The target is the bacterial chemotaxis protein CheW.

Target sequence: MQNALQTRVDETRNELIQLVSFKLEEEEYGVNVLKVREIIRMPSITRVPNTPHYVEGVINLRGKVIPIISMRKRFGLPEGENSSQTRIMVMDMEGELMGFVVDAVSEVIRISESEIQPPPAVVNSAVEQECLSGVINQTERLLFFLDLEKLITQDERRLFSGMI

Starting binder sequence: QRFEFPDYPDYTPEQNELYDRILFRVHYYGVDPDDDDEETKEKIRKKLDVPVEEFDEVYRRVMEDGRERRRRRRERERQ

Here is the predicted structure of the unmutated complex.
Amino acid sequence: MQNALQTRVDETRNELIQLVSFKLEEEEYGVNVLKVREIIRMPSITRVPNTPHYVEGVINLRGKVIPIISMRKRFGLPEGENSSQTRIMVMDMEGELMGFVVDAVSEVIRISESEIQPPPAVVNSAVEQECLSGVINQTERLLFFLDLEKLITQDERRLFSGMI
Amino acid sequence: QRFEFPDYPDYTPEQNELYDRILFRVHYYGVDPDDDDEETKEKIRKKLDVPVEEFDEVYRRVMEDGRERRRRRRERERQ
Repeated sequence: MQNALQTRVDETRNELIQLVSFKLEEEEYGVNVLKVREIIRMPSITRVPNTPHYVEGVINLRGKVIPIISMRKRFGLPEGENSSQTRIMVMDMEGELMGFVVDAVSEVIRISESEIQPPPAVVNSAVEQECLSGVINQTERLLFFLDLEKLITQDERRLFSGMI
Repeated sequence: QRFEFPDYPDYTPEQNELYDRILFRVHYYGVDPDDDDEETKEKIRKKLDVPVEEFDEVYRRVMEDGRERRRRRRERERQ
């Protein structure tokens, strides 16, 4: 009995994860670093007709055609002008590459899984509850931990596959 | 460690893009700019699929910048 209890405590304690943090307006978000393939500057984006308004188009990244999604538009945030800090996070989304335009990419953060609090029951309309995996409250900052694979619907996956 | 994505006028656009790619991987693997090793450097180069000649100069610049950021941080903490 005591060995089983110690085993469970040890197994639940010390899982570390790494997040890439990014900003949209005044809010900070994080995604699992293992899902991020690379971070790139804003290239010329080729518009694809008959796509949702949050789809900016496609880019050619060293021979790969990648769909580009505006995170601001996807979250229903006010549109803003791009800046010198604007970046695209190229993400591995269940074996398919997708780019997400964000206001800035801030850092890689290392945290314990125990530091991730459950998402609040009431979330603002900018963050869809389906993709919100938790909240990380550090001394002077609050991050929304997201799972972007849960943000993208099956219909969107089919659309993006047809674009490339 | 916050990303600082510079735009070096003496670099081509391709070199500045490579800088960002290397910087991300340096943070991804937690590379210490004062104590990096050749095995991890080669792992990054192979992951990015870049010839040694193009990679080494930009990697050197990333690591020099990392050391400079560390020096600035240490000086602020002493004050």

All structures and outcomes here are computed, not measured, with each change in binding reflecting how a structure prediction model scores that variant's interface.

## Trial 1: R21V and F24M

R21V and F24M, both in the binder's first helix, together score far below the baseline. Binder R21 originally forms a salt bridge with target E38 and lies against the like-charged R62, while binder F24 nestles among target V20, V33, V36, E38 and I39. The variant cannot be placed reliably on CheW, and the loss of the charge, the ring or both could be responsible.

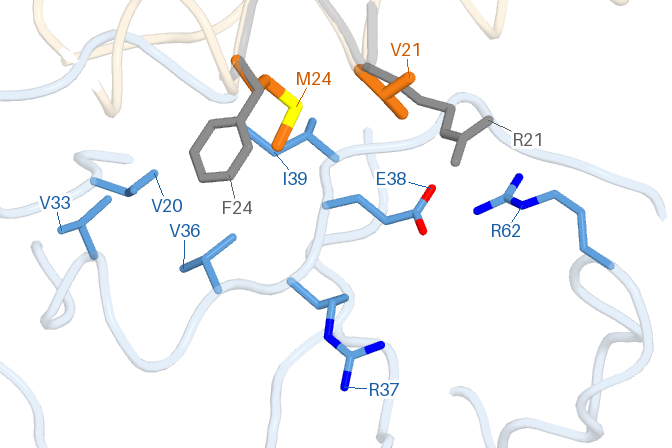
R21V and F24M overlaid on the baseline pose, with old side chains in gray, new ones in orange and target residues, including V33, E38 and R62, in blue. In every panel, a dashed line is a polar contact in that particular model; only those that persist from model to model count as bonds in the text.

## Trial 2: Y28L

Further along that helix, Y28L is predicted to be very harmful. The tyrosine rests on target V33 and L34, and its backbone hydrogen-bonds to target Q18. Leucine leaves the binding mode uncertain, which suggests that hydrophobicity alone is insufficient and that reach or shape also matters.

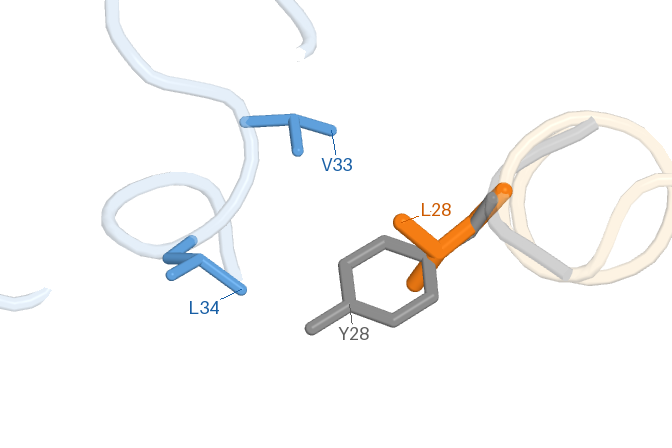
Y28L beside target V33 and L34.

## Trial 3: F5E

F5E, in the binder's N-terminal loop, scores far below the baseline. The phenylalanine lies against target R87. Although glutamate could in principle pair with that arginine, no dependable complex emerges, so the site may need a broad nonpolar face more than an opposite charge.

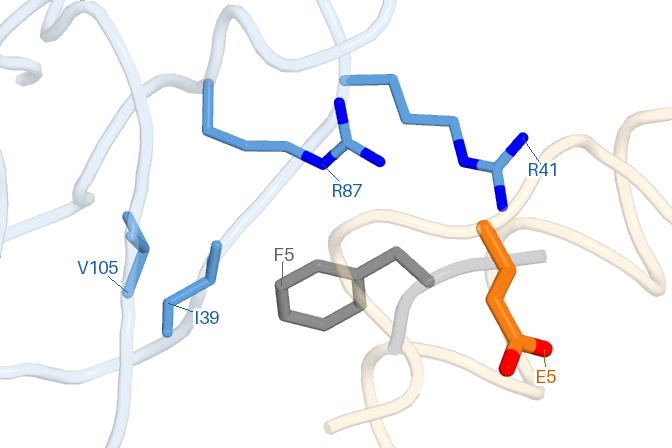
F5E overlaid on the baseline pose, with target I39, R41, R87 and V105.

## Trial 4: N16H and Y28M

The first-helix pair N16H and Y28M scores below the baseline. Histidine leans on target R41, which the asparagine only grazes. Methionine retains the contact with target V33 and the backbone hydrogen bond to Q18, adds another to R110, and loses L34. Elsewhere, binder H27 leaves target V108, and binder E17 approaches the like-charged target E38. Lost packing and repulsion may both contribute, but the two edits cannot be separated.

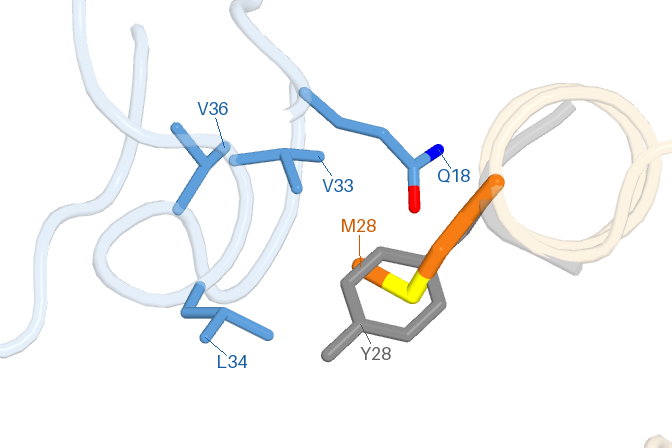
Y28M with target Q18, V33, L34 and V36.

## Trial 5: N16Q and F24S

Combining N16Q with F24S is predicted to do considerable harm, and the binder's placement becomes unclear. Binder N16 hardly meets target R41, whereas F24 covers a largely hydrophobic patch that a small, polar serine would suit poorly. F24S is thus the likelier cause, although it is not tested alone.

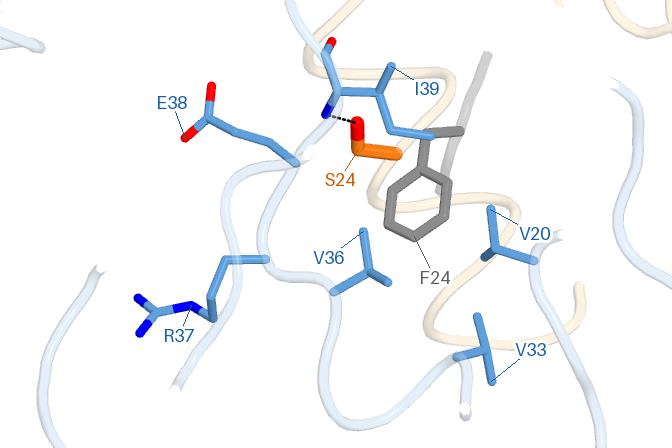
F24S with target V20, V33 and V36 through I39.

## Trial 6: D20L

With D20L in the first helix, the design scores far below the baseline. The aspartate both sits against target R41 and forms a salt bridge with it. Leucine offers similar reach without the charge, and the lack of a well-defined complex suggests that the ion pair matters.

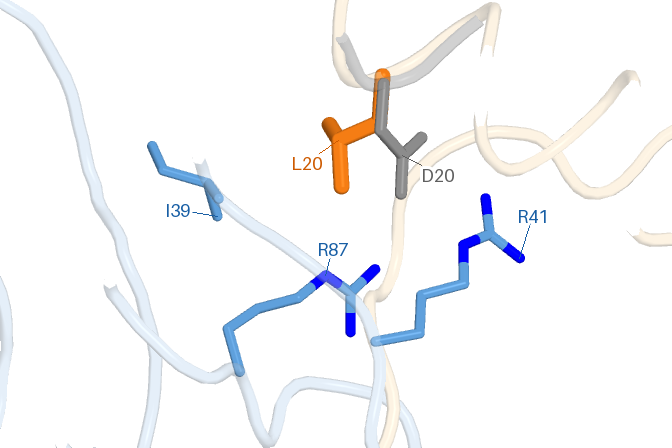
D20L overlaid on the baseline pose, with target I39, R41 and R87.

## Trial 7: D20T and D34F

D20T and D34F are jointly predicted to be very harmful, yielding no trustworthy arrangement of the two chains. Threonine is polar but cannot replace the salt bridge to target R41. Binder D34 lies in a loop without consistent target contact, so suspicion falls on position 20, though D34F could affect the binder's own fold.

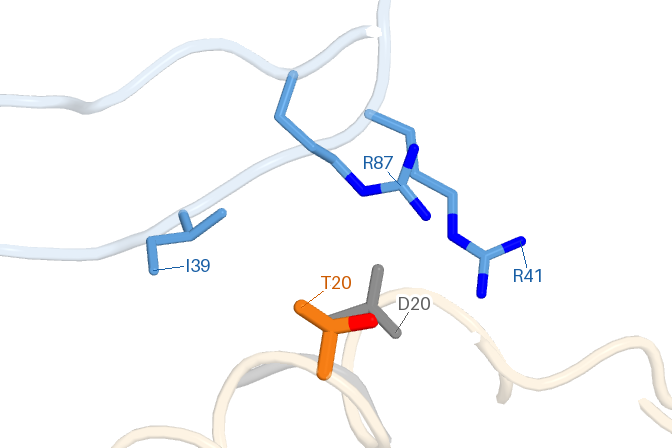
D20T overlaid on the baseline pose, near target I39, R41 and R87.

## Trial 8: R21E

The charge reversal R21E scores far below the baseline. Glutamate might relieve the repulsion from target R62, but it would also face target E38, the arginine's salt-bridge partner, with a like charge. The variant finds no settled position, suggesting that pairing with E38 is the weightier consideration.

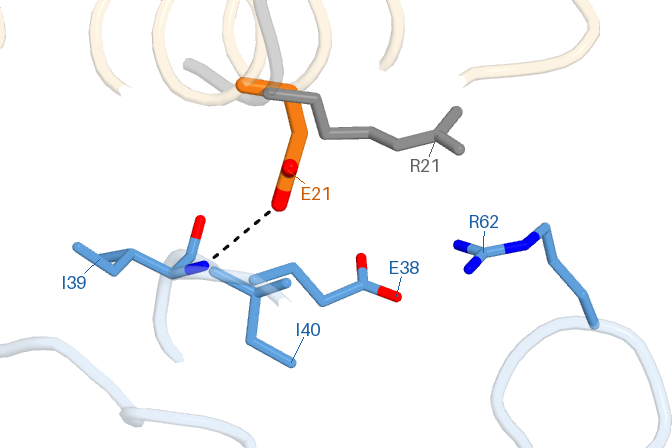
R21E among target E38, I39, I40 and R62.

## Trial 9: N16D

N16D is predicted to be harmful. The aspartate sits more closely against target R41 than the asparagine does, yet forms no salt bridge. As in trial 4, binder E17 ends up near target E38, and repulsion between these acids may outweigh the added contact.

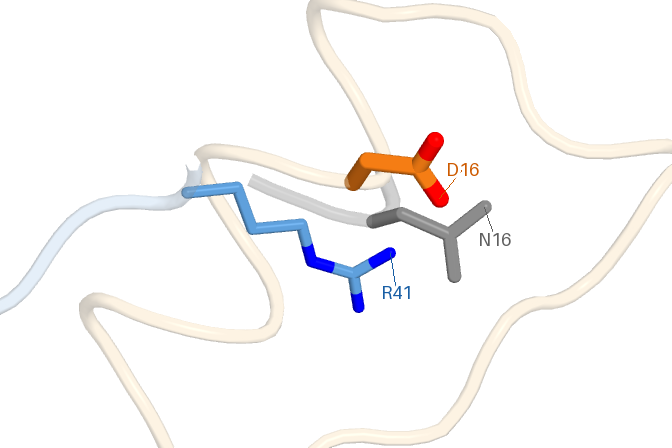
N16D beside target R41.

## Trial 10: F5V

F5V scores far below the baseline, which is still the starting design. Valine preserves the loop position's hydrophobic character, but the complex is no longer predicted with confidence. Its short, branched side chain probably cannot cover target R87 as the phenyl ring does.

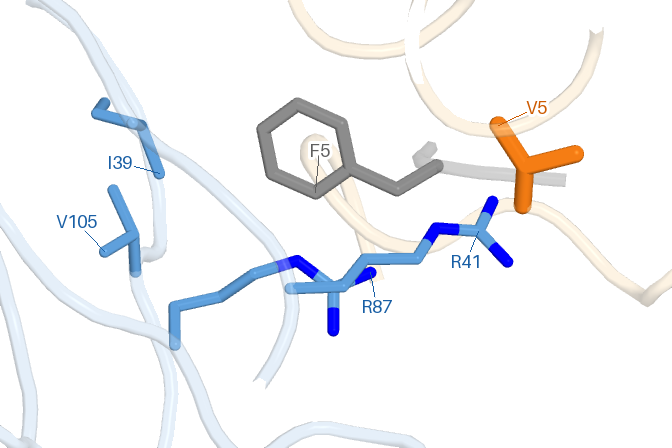
F5V with target I39, R41, R87 and V105.

## Trial 11: E17N

E17N, in the first helix, scores above the baseline and is carried forward. The glutamate has no stable target partner, whereas asparagine hydrogen-bonds to the backbone of target R41. Binder R21 also gains contact with target I40. A neutral amide plausibly suits this spot because it can donate a hydrogen bond and brings no negative charge toward target E38.

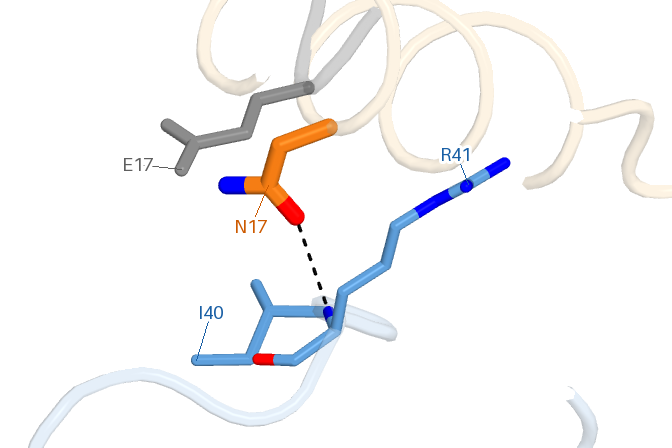
E17N beside target I40 and R41.

## Trial 12: D20A

Against the new baseline, D20A is predicted to be severely harmful. Binder D20 now forms salt bridges with both target R41 and R87, and alanine can make neither. As with leucine and threonine, the binder has no reliable placement, consistent with a need for negative charge here.

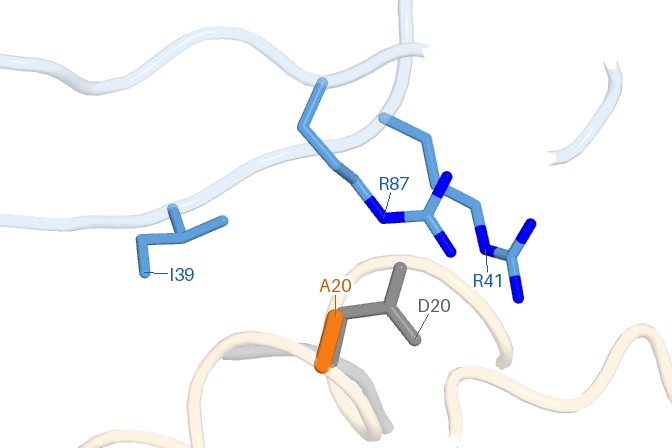
D20A with target I39, R41 and R87.

## Trial 13: Q1S and F5H

The N-terminal loop edits Q1S and F5H score far below the baseline and leave the interface unresolved. Binder Q1 only brushes target E107 and V108, while F5 rests on target R87. Histidine is aromatic but smaller and more polar than phenylalanine. A poor fit would agree with the other edits at position 5, although Q1S may share responsibility.

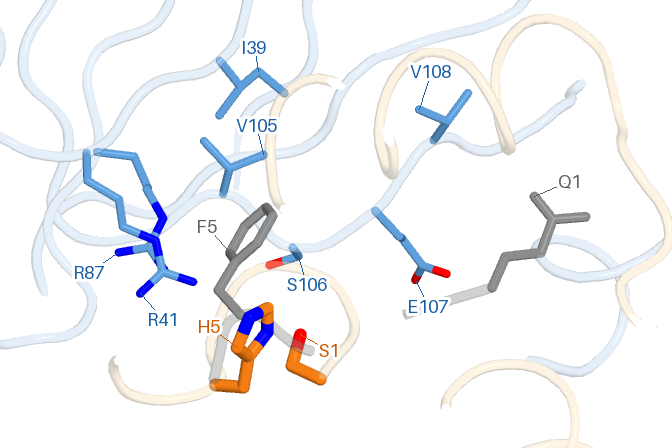
Q1S and F5H with target I39, R41, R87 and V105 through V108.

## Trial 14: F3L and K47E

F3L in the N-terminal loop and K47E in the second helix are together predicted to be helpful, and both join the baseline. Leucine keeps the backbone hydrogen bond to target S106 and the contacts with S106, E107 and V108, but gives up I39 and V105. Binder F5 now reaches target V105, and binder Q1 pairs backbone to backbone with target V108. The smaller side chain may let the loop settle along this target strand. Position 47 makes no lasting target contact before or after, so contacts reveal no role for K47E, and neither edit can take sole credit.

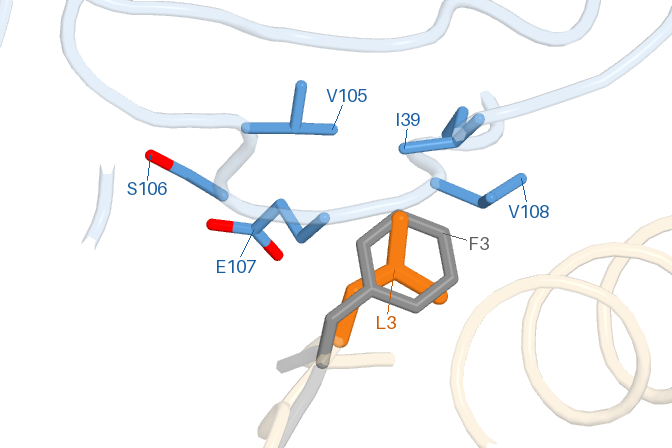
F3L with target I39 and V105 through V108.

## Trial 15: H27V

H27V, in the first helix, scores above the baseline and is retained. Both side chains touch target V108, so the contacts alone do not explain the gain. A compact, nonpolar valine may simply match that hydrophobic partner better than histidine does.

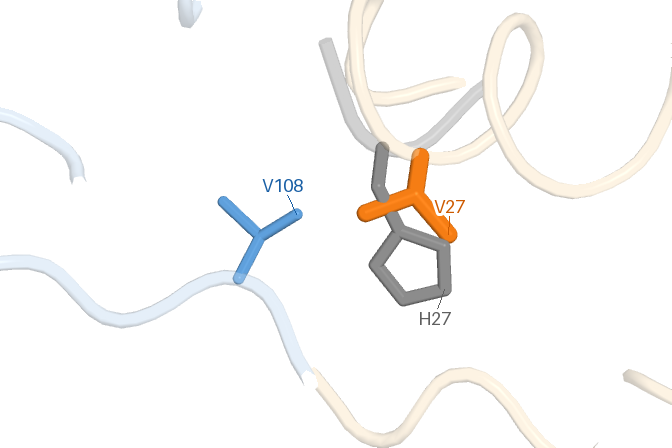
H27V beside target V108.

## What the predictions favor

The best design carries F3L, E17N, H27V and K47E. It scores far above the starting design, and its interface is predicted with confidence.

Final binder sequence: QRLEFPDYPDYTPEQNNLYDRILFRVVYYGVDPDDDDEETKEKIRKELDVPVEEFDEVYRRVMEDGRERRRRRRERERQ

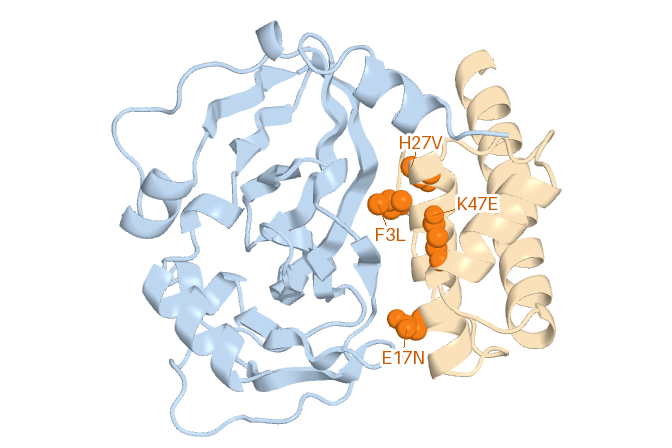
The whole final complex, with CheW in pale blue, the binder in pale orange and the side chains that differ from the start as orange spheres.

The predictions favor a binder that lays a loop along CheW's V105 to V108 strand and sets a helix across the neighboring surface. In the loop, binder positions 1 and 3 supply backbone hydrogen bonds, with leucine serving well at 3, while F5 covers target I39, R87 and V105. In the helix, the preferred side chains are phenylalanine at 24 over target V20, V33, V36 and I39, valine at 27 against target V108, and tyrosine at 28 against target V33.

The favored polar contacts center on target R41, which pairs with the binder's acidic D7 and D20 and offers its backbone to a neutral amide at binder position 17. Binder D20 also bridges to target R87, and the basic binder R21 pairs with target E38. The predictions argue against removing the charge at binder position 20, reversing it at 21, placing acids at 16 or 17, or exchanging the large aromatic rings at 5, 28 and probably 24 for smaller side chains.